Biochemist: The target is a bacterial pyridoxamine 5'-phosphate oxidase family protein: MRRVDAAHARVDQAAVSAAAHDFDIDEFLVKPLFAHLATASADGPRESPVWFLWEGGELWLIGNHEDSFPKRLRADPRCAVGIVDLDLGKGTLRHVGIRGVASIEPLDEERLYRLLKRYLGADKTEWNAEFRSVVIDGLDLMVRIRPESIVARDQSYFSNVSPRRLTP

The starting minibinder is: SMSEAEIRDVVSELKEAMERGGGQNEEMKQLAKLIAHGDMEEIARLIAEQLSPEQIQYVIFLLQAMFGDSNPKAKELISLLEEYQ

The two are predicted to dock like this:
């Protein structure tokens, strides 16, 4: 039997891998998805949709010092992040859960560009003037999240879901 | 500032972009125009006229990712959109 048939060995390792990582998280986390940031507050946990950059095994967020989630992270740096890739037409359902510790960092223009190009495209000349004036000019910090644990689950259903049933 | 007709056109472009899929880039351009130049009450009304509740929730998520919660115009628009939900 060829060792290329590692599927039988992977059944045992898949049970172990299902407890941690079902897929390559570095390939997953380059997608321009929403990150759902959970932070502590006096009234309990809060959730914030954010953009992110996965770089050097860490998450980087952008923000403004007057935003509430950076203020919450200064008070309690413990956080969790959920990132979901869902495509009902293809039956894709994958998610990454990260628990970690955050720190507020100075805005780094090169890292900001690497983050924004994932969402806006790499060609800055295609970024409209309004986005620059109302979004980019309002940014003054980054948040660095150092992971303490990462779970990656592939819960995809390989069903033949009709595209007509997936109306926007 | 933008007229009602101009706002309606941008909202129509936003809806079409969301229905095409493929990323957030075009939606962000249209929302940035609305925030920069439009009246938030007219924007919210016209969004509520054209977009489904699910599409409105996506717009709210995108505004939060773009602006956080400290931008006064985006905060006002999100609050208005939530009232239509």
């Amino acid at each position: 039997m060829r060792r290329v048939d590692a599927a039988h060995a992977r059944v045992d390792q898949a049970a172990v891998s299902a407890a941690a990582h079902d897929f390559d998280i570095d390939e997953f986390l380059v997608k321009p998805l929403f990150a759902h940031l959970a932070t502590a507050s006096a009234d309990g946990p809060r959730e914030s949709p954010v953009w992110f950059l996965w770089e050097g095994g860490e998450l980087w967020l952008i923000g403004n010092h007057e935003d509430s989630f950076p203020k919450r992270l200064r008070a309690d740096p413990r956080c969790a992040v959920g990132i979901v890739d869902l495509d009902l037409g293809k039956g894709t359902l994958r998610h990454v859960g990260i628990r970690g510790v955050a720190s507020i960092e100075p805005l780094d223009e090169e890292r900001l560009y690497r983050l924004l190009k994932r969402y806006l495209g790499a060609d800055k000349t295609e970024w409209n003037a309004e986005f620059r004036s109302v979004v980019i000019d309002g940014l003054d910090l980054m948040v660095r999240i150092r992971p303490e644990s990462i779970v990656a689950r592939d819960q995809s259903y390989f069903s033949n879901v009709s595209p007509r049933r997936l109306t926007p | 500032s933008m007229s009602e007709a101009e706002i309606r056109d941008v909202v129509s472009e936003l809806k079409e972009a969301m229905e095409r899929g493929g990323g957030q880039n075009e939606e962000m351009k249209q929302l940035a125009k609305l925030i920069a130049h439009g009246d938030m009450e007219e924007i919210a009304r016209l969004i509520a006229e054209q977009l489904s509740p699910e599409q409105i929730q996506y717009v709210i998520f995108l505004l939060q990712a773009m602006f956080g919660d400290s931008n006064p115009k985006a905060k006002e628009l999100i609050s208005l959109l939530e009232e239509y939900q």

Structural biologist: All the structures and binding outcomes here are computed, not measured.

Biochemist: Is the binder mutant with K29→M and F61→E an improvement over the start?

Structural biologist: Yes, a predicted improvement, so it becomes the template, the best design so far. In helix 2, K29 hydrogen-bonds to the target's E126 backbone. M29 trades that for packing against target W127 and F131, aromatics that plausibly suit methionine. In helix 4, E61 keeps phenylalanine's contact with target F34 but loses P49. Neither swap can take sole credit.

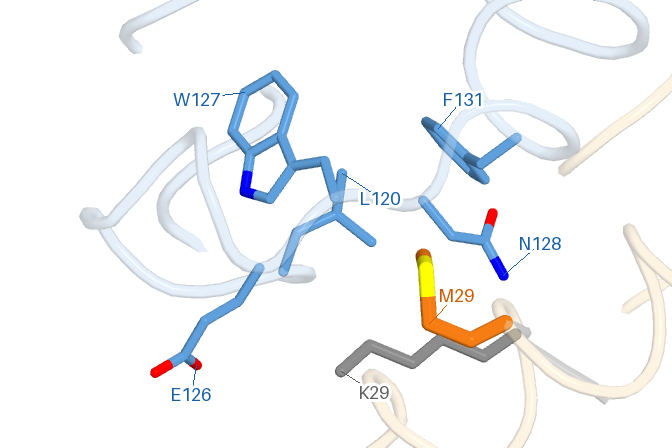
K29→M beside target W127, N128 and F131, with the old side chain gray, the new one orange and target residues blue. Here and below, any dashes link polar atoms that lie close in one sampled model; the text goes by what most predictions agree on, which may be fewer bonds.

Biochemist: True or false: N25→Y, L62→I and A65→S change binding very little.

Structural biologist: False; predicted binding deteriorates sharply. Y25 loses asparagine's hydrogen bond to the target's L120 backbone. I62 loses target W51, and S65 swaps packing on V50 and W51 for a hydrogen bond to W51. That patch may prefer nonpolar contact.

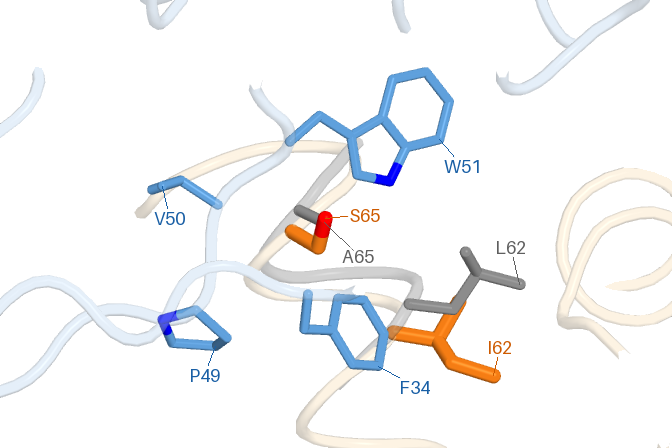
A65→S and L62→I near target F34, V50 and W51.

Biochemist: Would Q24→W with D69→Y be a step backward?

Structural biologist: Yes, a large one in the model, which cannot place the binder reliably. In the template, these loop residues hydrogen-bond to the target: Q24 to W51 and the P32 backbone, D69 to S68. Bulky aromatics probably cannot reproduce those bonds.

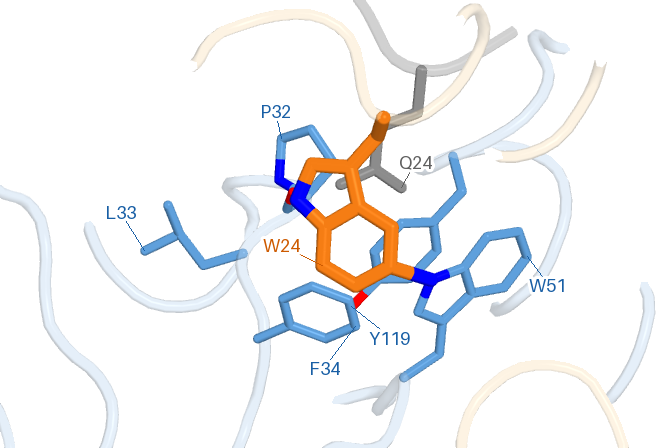
Q24→W near target P32, F34 and W51.

Biochemist: How would M29→Q and E61→F change engagement with the target?

Structural biologist: They greatly weaken predicted engagement. Q29 adds hydrogen bonds to target E126 and N128 but gives up W127 and F131, while F61 picks up H36 and P49. Since phenylalanine is the starting residue, this hints that methionine's aromatic packing matters.

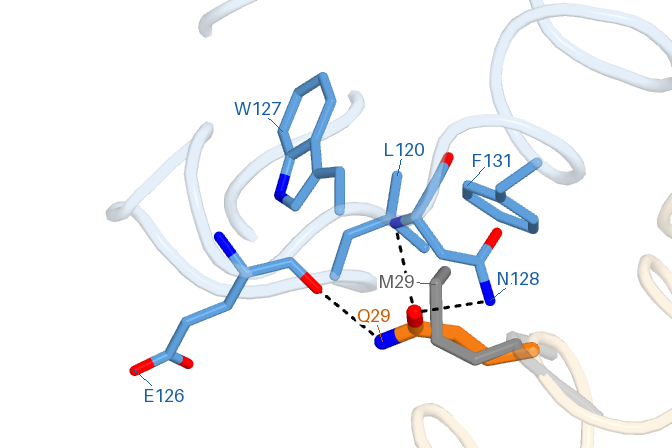
M29→Q beside target E126, W127, N128 and F131.

Biochemist: What do E61→K, Q64→R and S70→N do to binding?

Structural biologist: They weaken predicted binding severely, leaving no dependable pose. Two positive charges arrive where the template touches the target's nonpolar F34 and P49, and the serine that hydrogen-bonds to target D67 is replaced. Either could be responsible.

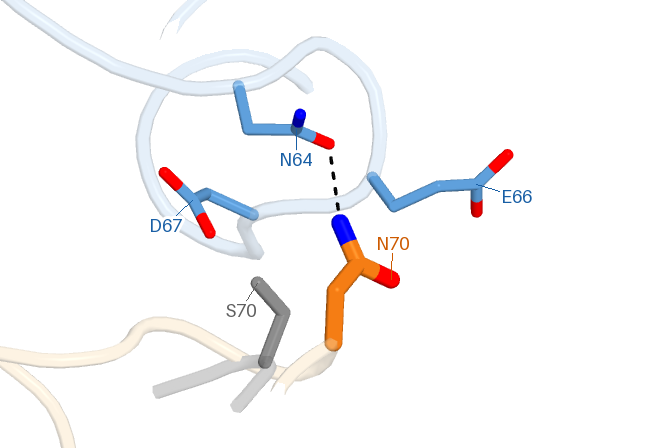
S70→N near target N64, E66 and D67.

Biochemist: Is N25→W with A65→Y an improvement?

Structural biologist: No, it is a big predicted step backward, with the binder's position uncertain. A65 nestles against target F34, V50 and W51, probably leaving no room for tyrosine. Tryptophan may also forfeit N25's bond to the target backbone.

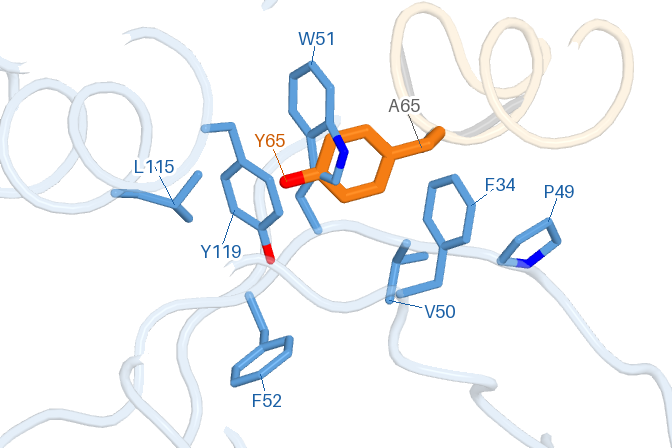
A65→Y, overlaid on the template's pose, near target F34, V50 and W51.

Biochemist: True or false: F67→I and S70→D make little difference.

Structural biologist: False; modelled binding falls steeply and no clear arrangement emerges. Isoleucine may fit target V134 and V135 less well than F67's ring, and D70 would bring a negative charge up to the target's acidic E66 and D67.

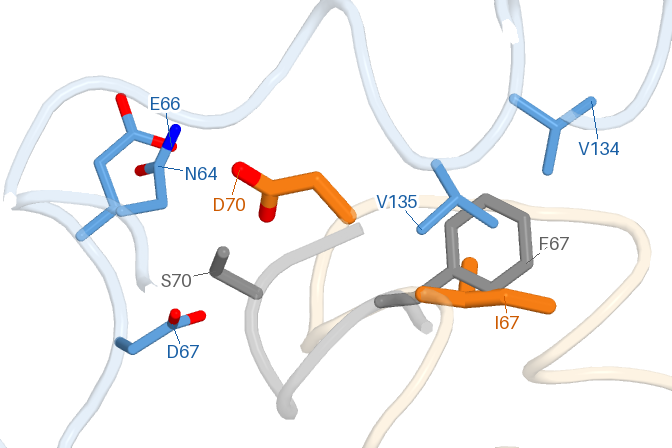
S70→D and F67→I near target E66, D67, V134 and V135.

Biochemist: Would M28→F and A32→E set the binder back?

Structural biologist: Yes, predicted binding worsens greatly, and the docking is unresolved. M28 lies among target W51, Y119, L120 and F131, where a rigid ring might jam. A32 touches target E130 and F131, so glutamate could add both crowding and repulsion.

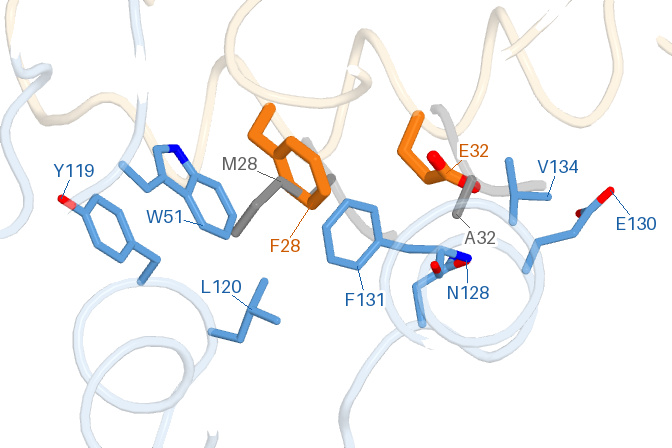
M28→F and A32→E near target W51, L120, E130 and F131.

Biochemist: How would Q64→R with F67→Y affect engagement?

Structural biologist: Computed engagement is much weaker. R64 still touches target P49, but Y67 keeps only V135 of the target's two valines, and the binder's M29 and A32 lose contacts too. The added hydroxyl may suit that hydrophobic spot poorly.

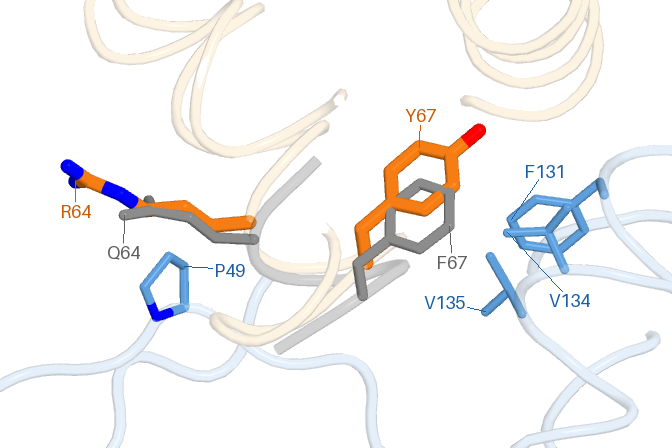
F67→Y and Q64→R near target P49, V134 and V135.

Biochemist: What does E49→Q do?

Structural biologist: Nothing notable; predicted binding holds steady, and the swap is not kept. This helix 3 position makes no consistent target contact, charged or neutral.

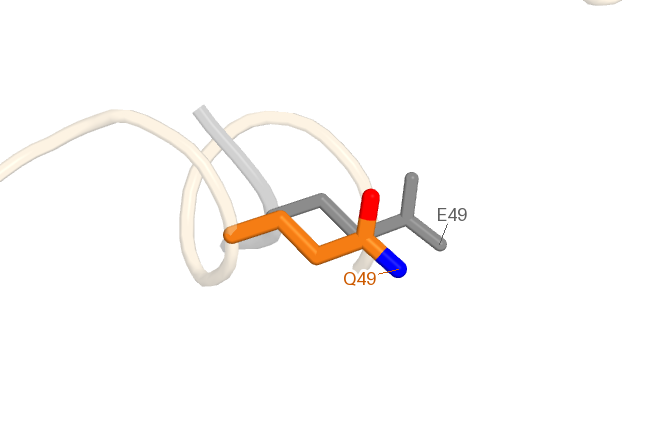
E49→Q, with no target residue near enough to draw.

Biochemist: Do A32→L, K33→L and F67→Y improve on the template?

Structural biologist: No, the prediction is far poorer and offers no trustworthy pose. Leucine may be too big for A32's place against target F131, and L33 removes a positive charge beside target E130. Y67 also recurs, so the cause is ambiguous.

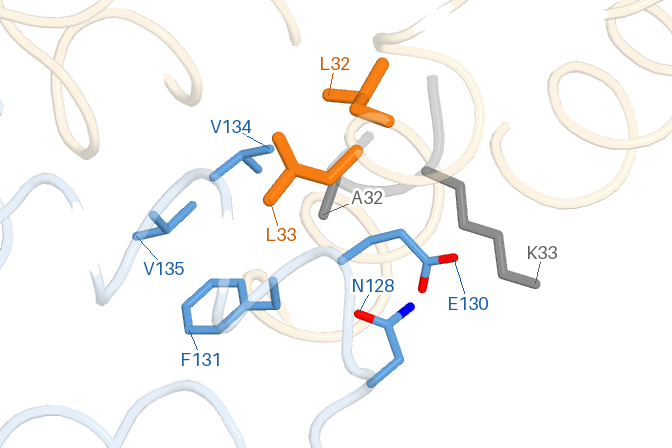
K33→L and A32→L, overlaid on the template's pose, near target E130 and F131.

Biochemist: True or false: N25→K, K33→E and Y58→F leave binding much as it is.

Structural biologist: False; predicted binding improves, and this is the new template. K25 keeps asparagine's contacts with target L120 and adds a salt bridge to E126. E33 only grazes target E130, where lysine packs, and F58 rests on target F34 as tyrosine does. The salt bridge is a likely contributor, though it is not isolated.

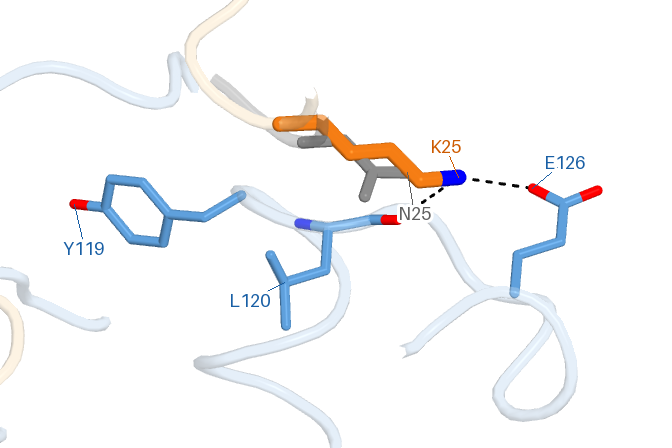
N25→K beside target Y119, L120 and E126.

Biochemist: Would K25→Q with A36→V be a step backward?

Structural biologist: Yes, modelled binding worsens. Q25 gains a backbone hydrogen bond with target Y119, and V36 reaches target V134 as well as E130, but the salt bridge to E126 disappears. That fits a useful positive charge at 25, although valine could share the blame.

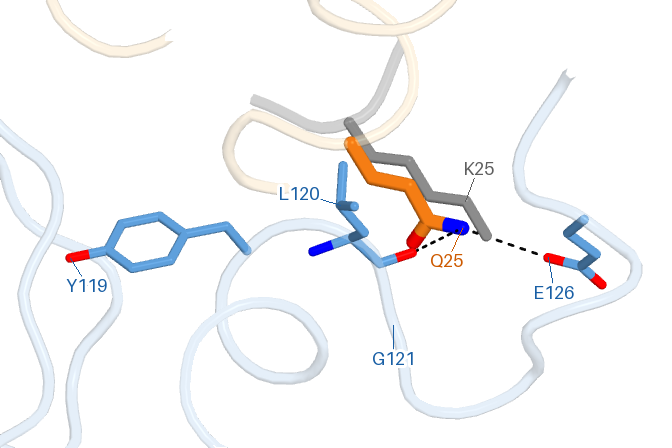
K25→Q beside target Y119, L120 and E126.

Biochemist: How would A32→L and A65→M change engagement?

Structural biologist: They weaken it drastically in the prediction, with no settled placement. Both alanines lie against target aromatics, A32 on F131 and A65 on F34 and W51. Longer side chains may prop the helices away.

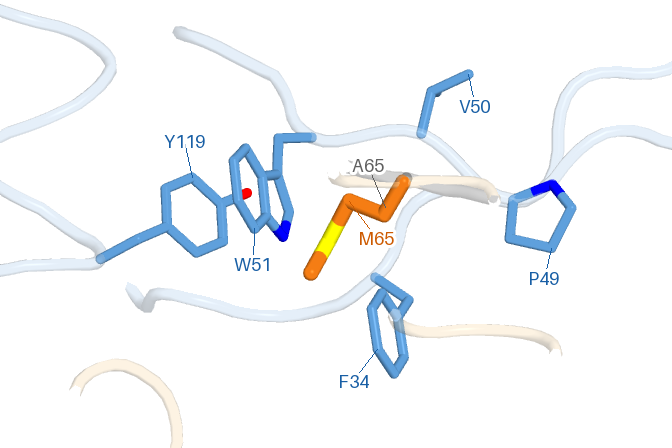
A65→M, overlaid on the template's pose, near target F34, V50 and W51.

Biochemist: What do A32→R, L62→I and F67→Y do?

Structural biologist: They sharply weaken expected binding, and the pose is in doubt. Arginine could in principle pair with target E130, but may be too large here. The other swaps alter residues that pack on target W51 and V134.

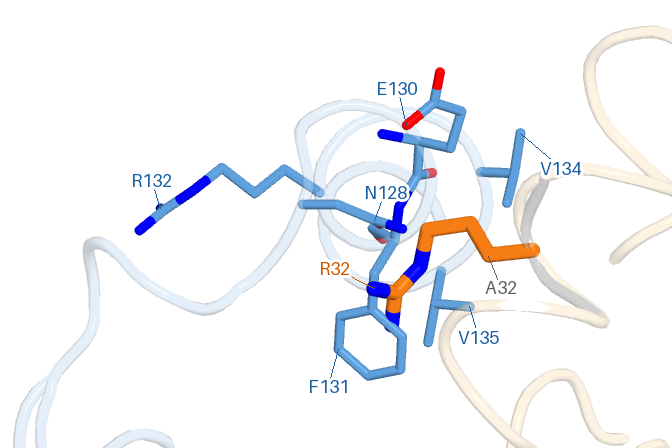
A32→R, overlaid on the template's pose, near target E130, F131 and V134.

Biochemist: Is E42→I an improvement?

Structural biologist: No, it is predicted to be on par, so the template stays. Neither residue at this helix 3 position makes lasting target contact. The binder's M29 slips off target F131 at no evident cost.

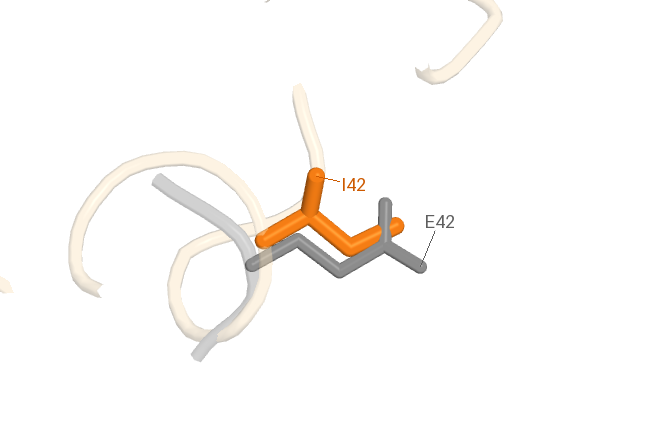
E42→I, with no target residue near enough to draw.

Biochemist: True or false: M28→A changes binding very little.

Structural biologist: False; computed binding improves, and the swap is kept. A28 retains target W51 but gives up Y119, L120 and F131. The binder's K25 also loses its bond to target L120, and M29 its contact with F131. These losses don't explain the gain; perhaps methionine crowds the site.

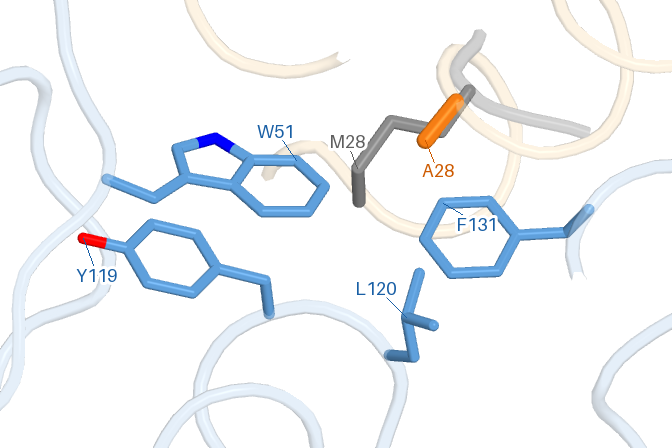
M28→A near target W51, Y119, L120 and F131.

Biochemist: Which design is best overall?

Structural biologist: That last mutant, predicted to bind far better than the start. It carries N25→K, M28→A, K29→M, K33→E, Y58→F and F61→E: SMSEAEIRDVVSELKEAMERGGGQKEEAMQLAELIAHGDMEEIARLIAEQLSPEQIQFVIELLQAMFGDSNPKAKELISLLEEYQ

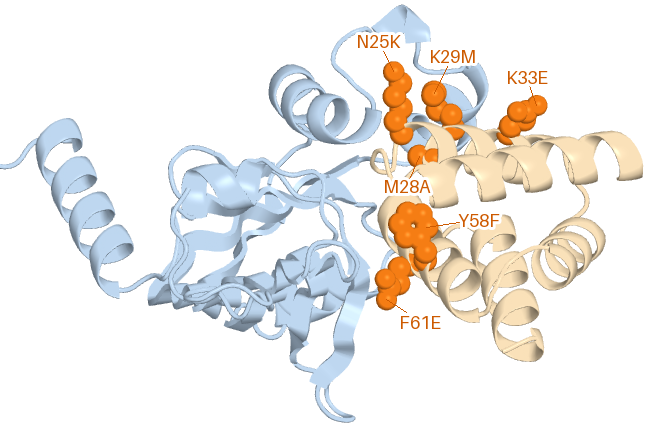
The final complex, with the target pale blue, the binder pale orange and side chains changed from the start as orange spheres.

Biochemist: What does this target want from a binder?

Structural biologist: The predictions favor close nonpolar packing edged by polar contacts. On helix 4, F58, L62, A65 and M66 cover the target's F34 and W51 patch, while F67 meets V134 and V135. On helix 2, they favor alanine at 28 and 32, methionine at 29 against target W127, and lysine at 25 opposite E126. Polar Q24, H37, D69 and S70 supply hydrogen bonds to target W51, E130, S68 and D67, respectively.

They argue against bulk at 28, 32 and 65, serine at 65, aromatics at 24, 25 and 69, and replacing F67 or S70, while the helix 3 swaps make little difference. Most of this comes from combined swaps; M28→A is the only gain tied to a single change, and it shows that more contact need not mean better predicted binding.